# Editing a nanobody against a pyridoxamine 5'-phosphate oxidase family protein

The target, a pyridoxamine 5'-phosphate oxidase family protein from Hyphomicrobium sp.: MEEALRAKILDLLSSQHLMTLATIRPDGYPQATTVNYINDGLTVYFATDAASQKVANITLNNKVSIAITSQTEDFYRLSGLSMSGVARRILEKHIADEIVLRLFSTLPQSKRYVPHDPERLAVYLITPVAMALVDYASGFGKRCLVEL

The starting nanobody, numbered sequentially along its chain: QVQLVESGGGLVQAGGSLRLSCAVSGRTSFLKTVGWFRQAPGKEREFVAGIRVVSGRTYVADSAKGRFTISRDNAKNSVYLQMDSLKPEDTALYYCAAGFTGRPSAIPDPEYYYYWGQGTQVTVSS

Here is the predicted structure of the unmutated complex.
Amino acid sequence: MEEALRAKILDLLSSQHLMTLATIRPDGYPQATTVNYINDGLTVYFATDAASQKVANITLNNKVSIAITSQTEDFYRLSGLSMSGVARRILEKHIADEIVLRLFSTLPQSKRYVPHDPERLAVYLITPVAMALVDYASGFGKRCLVEL
Amino acid sequence: QVQLVESGGGLVQAGGSLRLSCAVSGRTSFLKTVGWFRQAPGKEREFVAGIRVVSGRTYVADSAKGRFTISRDNAKNSVYLQMDSLKPEDTALYYCAAGFTGRPSAIPDPEYYYYWGQGTQVTVSS
């Protein structure tokens, strides 16, 4: 991956906190939901209710997609990332707990709530397989494609 | 965890310069922003300058624009605040802080910073 493109992708990932996560239902329809995330490089982490449809979907099919857009009112500065990846549940308790702490740390301290029962949270990482960056500042919505 | 250690404070005459340093250590891979805040006696803590770790994009409070510059040295894991044209009203305890979001609206807000240094005193005499 070219260094300038990597920097743009990482800047977008690091400057947002919500993503659209797409998972595949057992019946073949996609499910798209808004999920809070944090990244470490290109690796994306999220947590969700262990009883949710997302967890059931990922258990049967761990191929996922995410979409992230810049939060700007200026259409000509808008950028978006689409990422295809593989979701893996983090089962090591101390690692999962650290990720949950980091996810809550994207919120202001005054609005942070009491941590969930650990048995009720499923914590995932997403390893990217392919990405597309659209940057309207480069004109015409040109897509930069990356296969990993 | 993350540790922040400030240095470079001291006494300086009005019109002088100081360079503050913040050494950042520990598990830093999730950090998105490093910022400088200051607190004068009897006042609320206020934002001075911030830098996004990944892009290097900088943000400077209106009271410091044109006088203060924030920068980083990734090789030394350090963030600097160059303070020029210092005024007596810049006298304060200066804190380095780090947070986990790079959202522009969160950068000047101390509520989004989770790690704080002990502070370094800057005193500007008239």

All structures and binding changes here are computed predictions, and none has been confirmed by measurement.

## 1. Y112E

After Y112E, the predicted affinity for the target is much lower. The binder's Tyr112, in CDR3, rests against Leu107 and Pro108 in a target loop. With glutamate there, the binder cannot be placed reliably. A charged side chain is probably a poor substitute for a ring on this nonpolar surface.

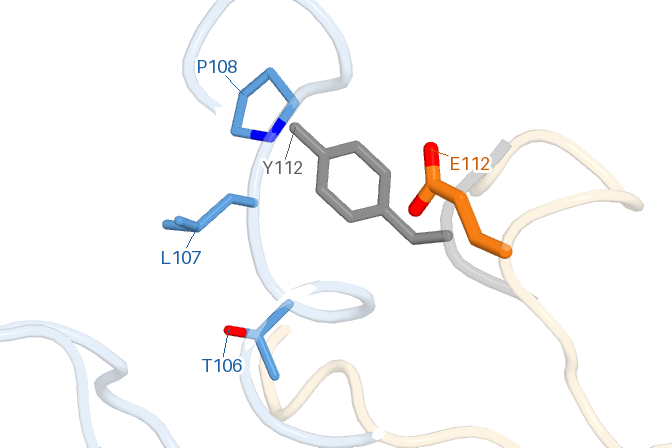
Y112E beside target Thr106, Leu107 and Pro108, with the old side chain gray, the new one orange and the target's residues blue. In every panel, a dashed line is a polar contact in that particular model; the description keeps to bonds found in a majority of the models.

## 2. F30E

Adding F30E to the binder should make binding weaker. Phe30, in CDR1, nestles among the target's Ile38, Asn39, Asp40, Tyr45, Ile99 and Arg102. Glutamate keeps only Arg102, forming a salt bridge, and sits near the like-charged target Glu98. The binder's Phe100 also loses its packing against Arg102. One ion pair apparently cannot repay the loss of so much buried surface.

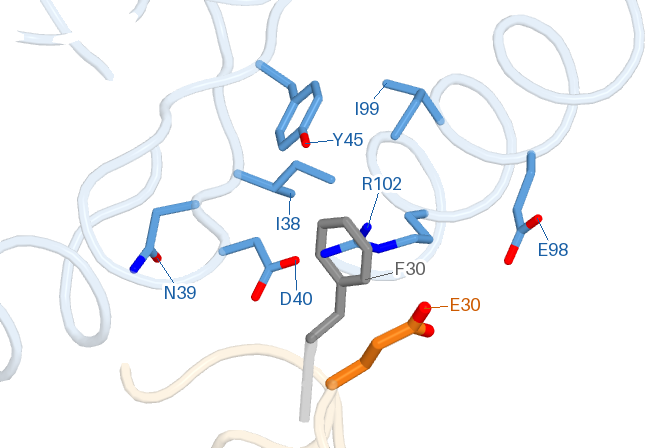
F30E among target Ile38, Tyr45, Glu98, Ile99 and Arg102.

## 3. K32G and T33A

With K32G and T33A, the complex is predicted to form far less readily. The binder's Lys32, in CDR1, lies against target Ser14 and hydrogen-bonds to both the side chain and backbone of target Asn39, while Thr33 has no lasting contact. The modelled complex becomes uncertain. Losing the lysine's bonds is a plausible cause, although the edits are not separated.

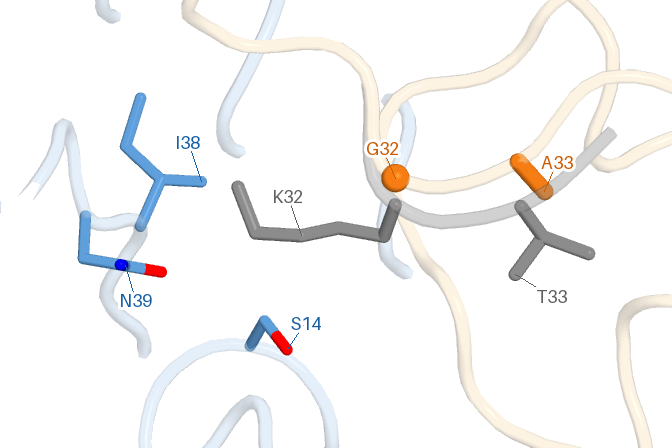
K32G and T33A with target Ser14, Ile38 and Asn39.

## 4. V54L

Once V54L is introduced, the binder is expected to hold the target more loosely. Val54, in CDR2, touches Leu10 on a target helix. Leucine keeps that contact, but the neighboring binder residue Ser55 no longer packs against target Asp11. The longer side chain may nudge the loop out of place, so preserving hydrophobic character is not necessarily enough.

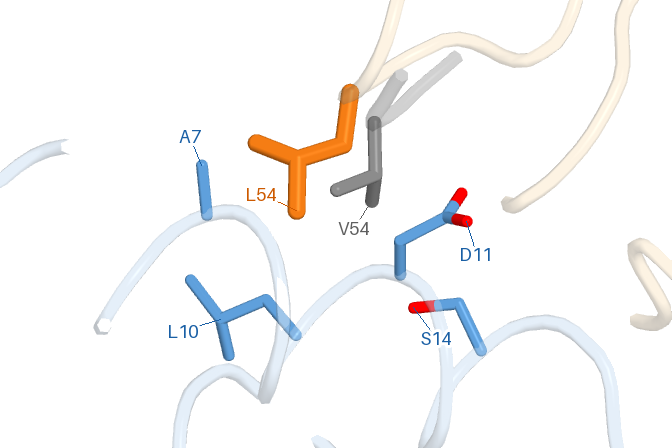
V54L near target Leu10, Asp11 and Ser14.

## 5. K32Q and Y114K

All told, the K32Q and Y114K variant is predicted to bind more weakly. Tyr114, in CDR3, lies against the target's Ser105, Gln109 and Arg112 and hydrogen-bonds to the backbone of target Leu107. No dependable binding arrangement emerges for the variant. Glutamine may not reproduce Lys32's bonds to target Asn39, and Lys114 would bring positive charge near Arg112; either could be responsible.

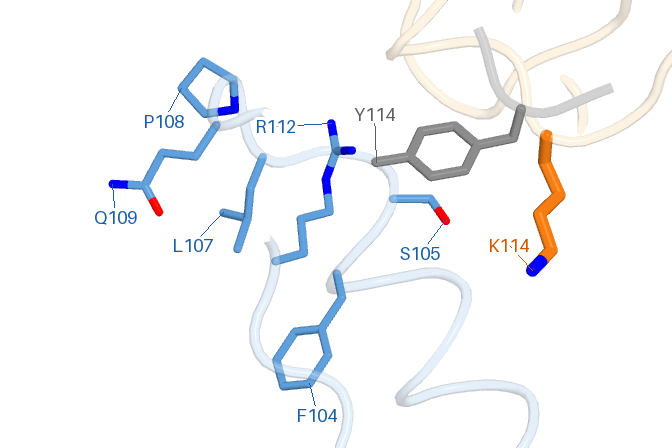
Y114K with target Ser105, Leu107, Gln109 and Arg112.

## 6. Y112K and Y114S

The Y112K and Y114S variant should bind the target less tightly than the running best. The new Lys112 only grazes target Leu107, Pro108 and Ser110, and Ser114 just reaches target Ser105. The binder's Glu111 loses its hold on Pro108 and Gln109, and Lys32 loses a hydrogen bond to Asn39, although the binder's Thr101 gains packing against target Thr106. Removing both rings seems to loosen the interface beyond the edited sites.

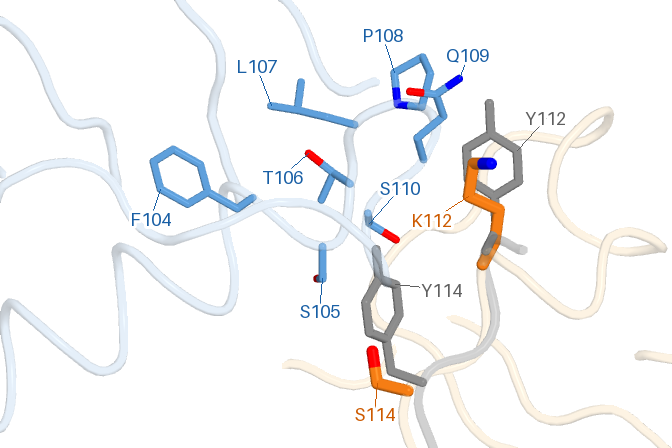
Y112K and Y114S along target Ser105, Leu107, Pro108 and Ser110.

## 7. R52L and V54G

After R52L and V54G, the computed affinity is lower. In CDR2, Arg52 forms a salt bridge with target Asp11, which leucine merely brushes. Glycine at binder position 54 gives up the contact with target Leu10. Both losses fall on the same helix, and either or both may account for the drop.

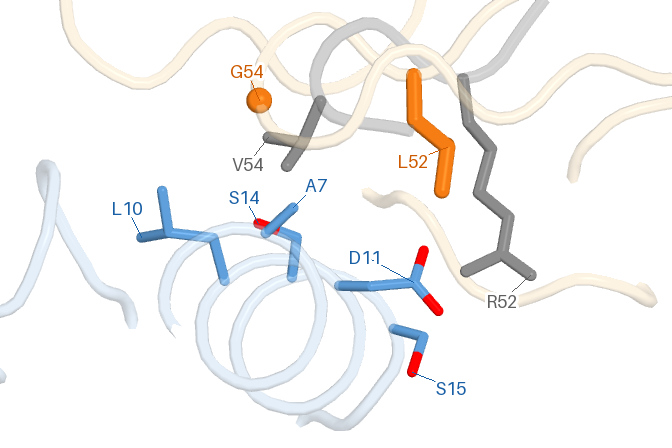
R52L and V54G facing target Leu10, Asp11 and Ser14.

## 8. F30I and T101I

Adding F30I and T101I should make binding much weaker. Phe30 fills the site around target Ile38, Tyr45 and Ile99, whereas Thr101, in CDR3, only skims target Ser14 and Thr106. The variant's position on the target is unresolved. Branched isoleucine may fit poorly where a flat ring sat, or crowd position 101.

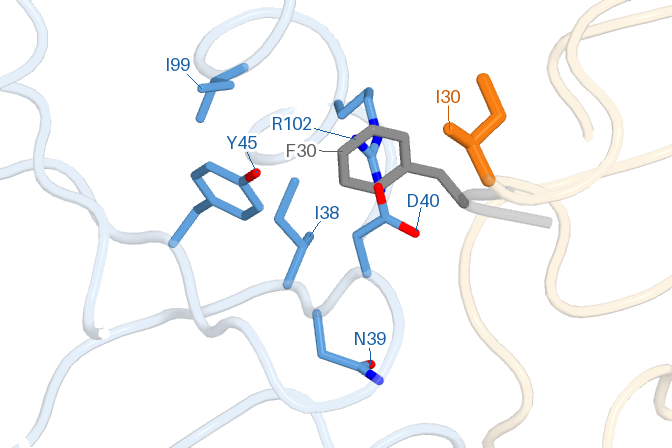
F30I among target Ile38, Tyr45, Ile99 and Arg102.

## 9. G102T

With G102T, the modelled complex forms far less readily. The binder's Gly102, in CDR3, comes close enough to target Ser14 for a hydrogen bond between their backbones. With threonine, no trustworthy structure of the complex results. There may be no room for a side chain, or the loop may need a backbone shape that glycine adopts most easily.

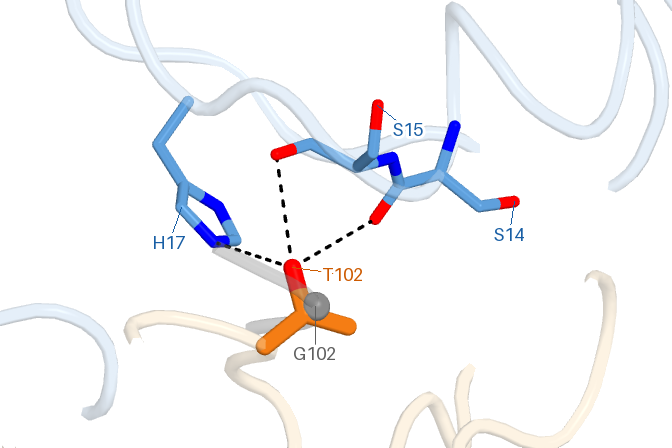
G102T near target Ser14, Ser15 and His17.

## 10. T33A and T101S

Once T33A and T101S are introduced, the binder is predicted to grip the target more tightly. This variant becomes the running best, and both edits carry forward. Ala33, like the threonine before it, makes no lasting target contact, and Ser101 only brushes target Thr106. The binder's Gly102 even loses its backbone bond to target Ser14, so the contacts do not explain the gain. Smaller side chains may let the loops settle more comfortably, but neither edit can be credited alone.

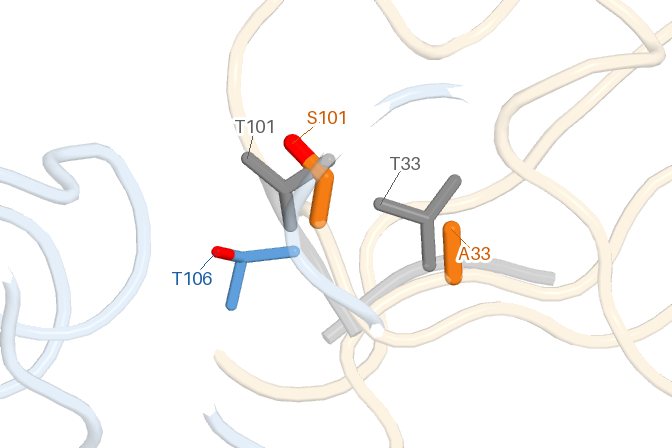
T33A and T101S, shown with target Thr106.

## 11. G102R

All told, the G102R variant is expected to bind far more weakly. In the running best, the binder's Gly102 only lightly touches target Ser14 and Ser15, yet arginine leaves the binder without a credible placement. Because the backbone bond is already gone, the two edits tried here suggest that glycine matters for its small size or flexibility.

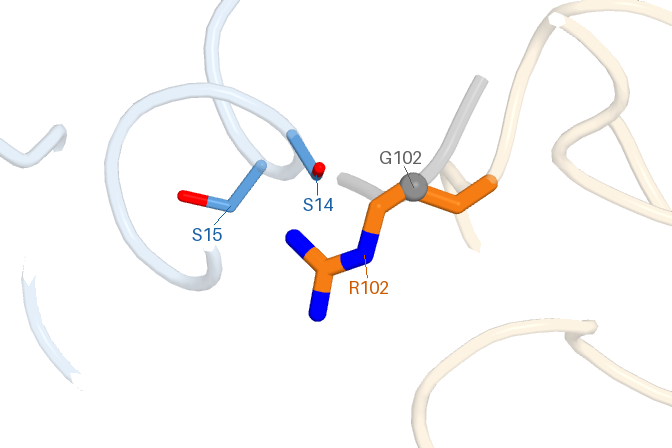
G102R beside target Ser14 and Ser15.

## 12. Y112G

The Y112G variant should bind much less tightly than the running best. Tyr112 now covers target Thr106, Leu107 and Pro108, and glycine maintains none of these contacts. The binder's Glu111 also lets go of target Pro108, Gln109 and Ser110. New contacts from binder Ser29, Gly102 and Tyr114, to target Asp40, Ser14 and Leu101 respectively, do not compensate. Since glycine adds no charge, the missing ring is the likely common problem at this position.

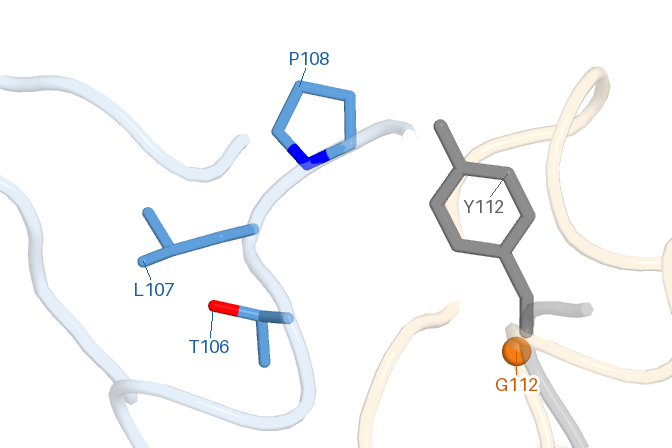
Y112G opposite target Thr106, Leu107 and Pro108.

## 13. F30Y and V54F

After F30Y and V54F, the predicted affinity is much lower, and the binder's placement is in doubt. Tyrosine adds a hydroxyl where Phe30 is surrounded by target residues such as Ile38 and Ile99. Phenylalanine adds bulk where Val54 meets target Leu10 and Ser14. Crowding at the second site would agree with V54L, but either edit could contribute.

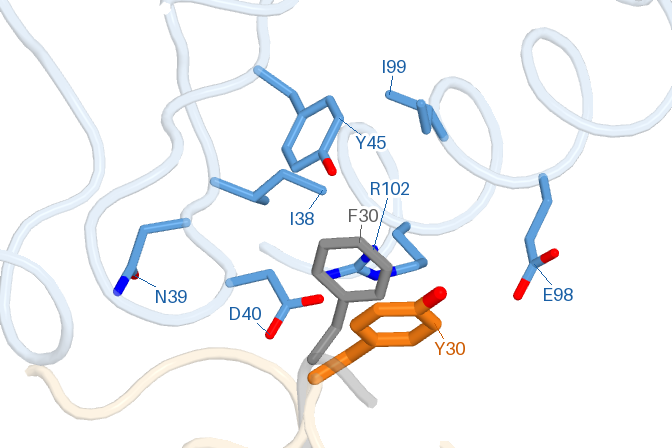
F30Y among target Ile38, Asp40, Tyr45, Ile99 and Arg102.

## 14. E111V

Adding E111V should leave binding about the same, and the edit is not kept. Glu111, in CDR3, rests on target Pro108, bonds backbone to backbone with Gln109 and hydrogen-bonds to Ser110. Valine only skims target Ser105 and Pro108. The binder's Tyr113 loses its bond to Gln109, Phe100 and Tyr114 lose their packing against Ser105, and Arg27 approaches the like-charged target Arg102.

In exchange, binder Ser29 bonds to target Asp40 and Ser101 packs against target Thr106. These gains may offset the losses, though the contacts alone would not suggest an even outcome.

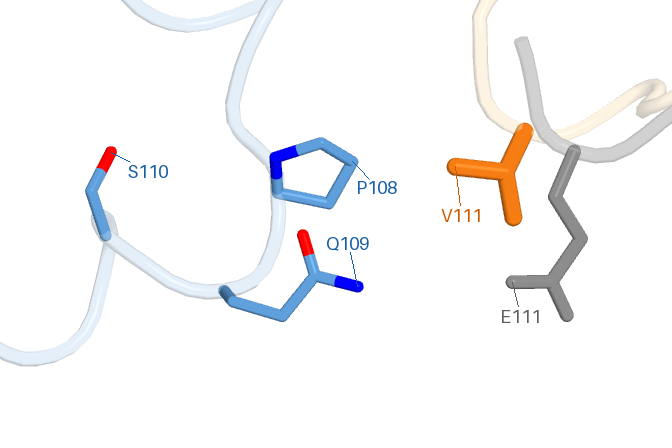
E111V beside target Pro108, Gln109 and Ser110.

## 15. Y112D and Y115F

With Y112D and Y115F, the complex is expected to form far less readily, and its geometry cannot be pinned down. Aspartate replaces the ring covering target Thr106, Leu107 and Pro108, while the binder's Tyr115, in CDR3, has only a glancing contact with target Arg102. The earlier edits at position 112 make Y112D the likelier cause, though it is not tested alone.

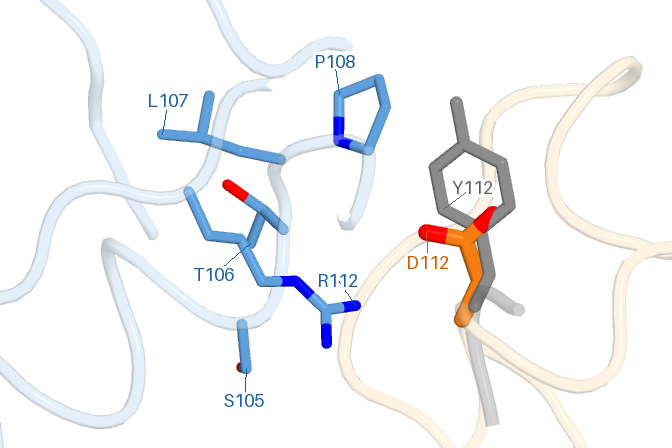
Y112D near target Thr106, Leu107 and Pro108.

## 16. S29R

Once S29R is introduced, the binder is predicted to bind the target more tightly, and this variant becomes the running best. Ser29, in CDR1, hardly reaches target Asp40. Arginine packs against Asp40, forms a salt bridge with it and hydrogen-bonds to target Tyr45. Its length and positive charge probably let it use these polar partners while the neighboring Phe30 stays in place.

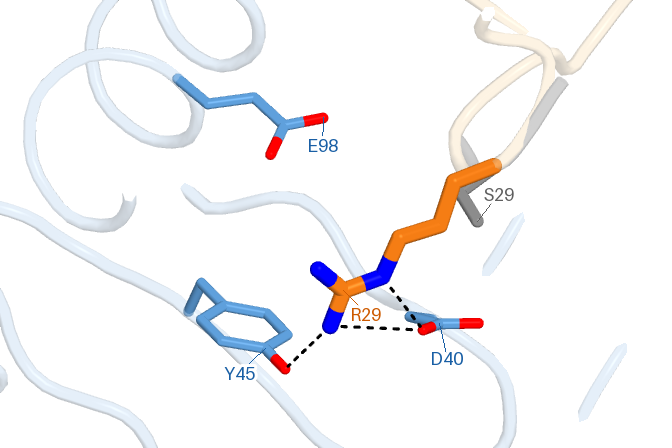
S29R with target Asp40, Tyr45 and Glu98.

## What this target wants from a binder

The best design overall carries S29R, T33A and T101S. It has a confidently modelled interface and is predicted to bind far more strongly than the starting nanobody.

Its sequence is: QVQLVESGGGLVQAGGSLRLSCAVSGRTRFLKAVGWFRQAPGKEREFVAGIRVVSGRTYVADSAKGRFTISRDNAKNSVYLQMDSLKPEDTALYYCAAGFSGRPSAIPDPEYYYYWGQGTQVTVSS

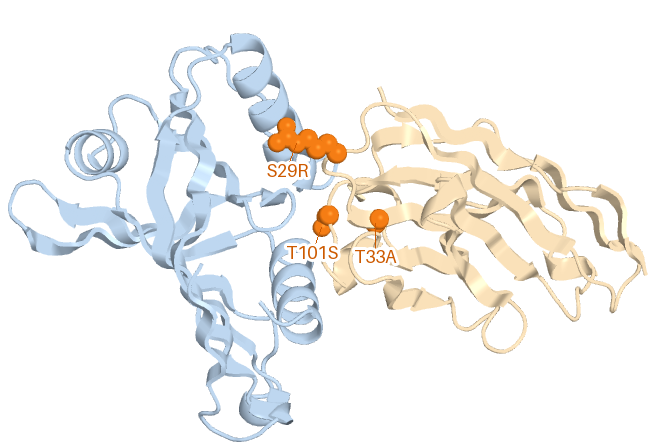
The final complex, with the target pale blue, the binder pale orange and the side chains that differ from the start as orange spheres.

The predictions favor aromatic rings at the binder's main packing sites: Phe30 among target Ile38, Tyr45, Ile99 and Arg102, and Tyr112 over target Leu107 and Pro108. Tyr114, against target Ser105, Gln109 and Arg112, also looks worth keeping, although it is only edited in pairs.

They also favor positive side chains with specific polar partners. Arg29 at target Asp40 has the clearest support, while Lys32 at target Asn39 and Arg52 at target Asp11 rest on paired edits. Near the target helix bearing Leu10 and Ser14, the preference is for a compact valine at binder position 54 and glycine at 102. Ala33 and Ser101 are favored together, and position 111 tolerates valine without a predicted gain.

The edits to avoid, by these predictions, are those that trade the packing rings for charged or tiny residues, enlarge Val54 or give Gly102 a side chain.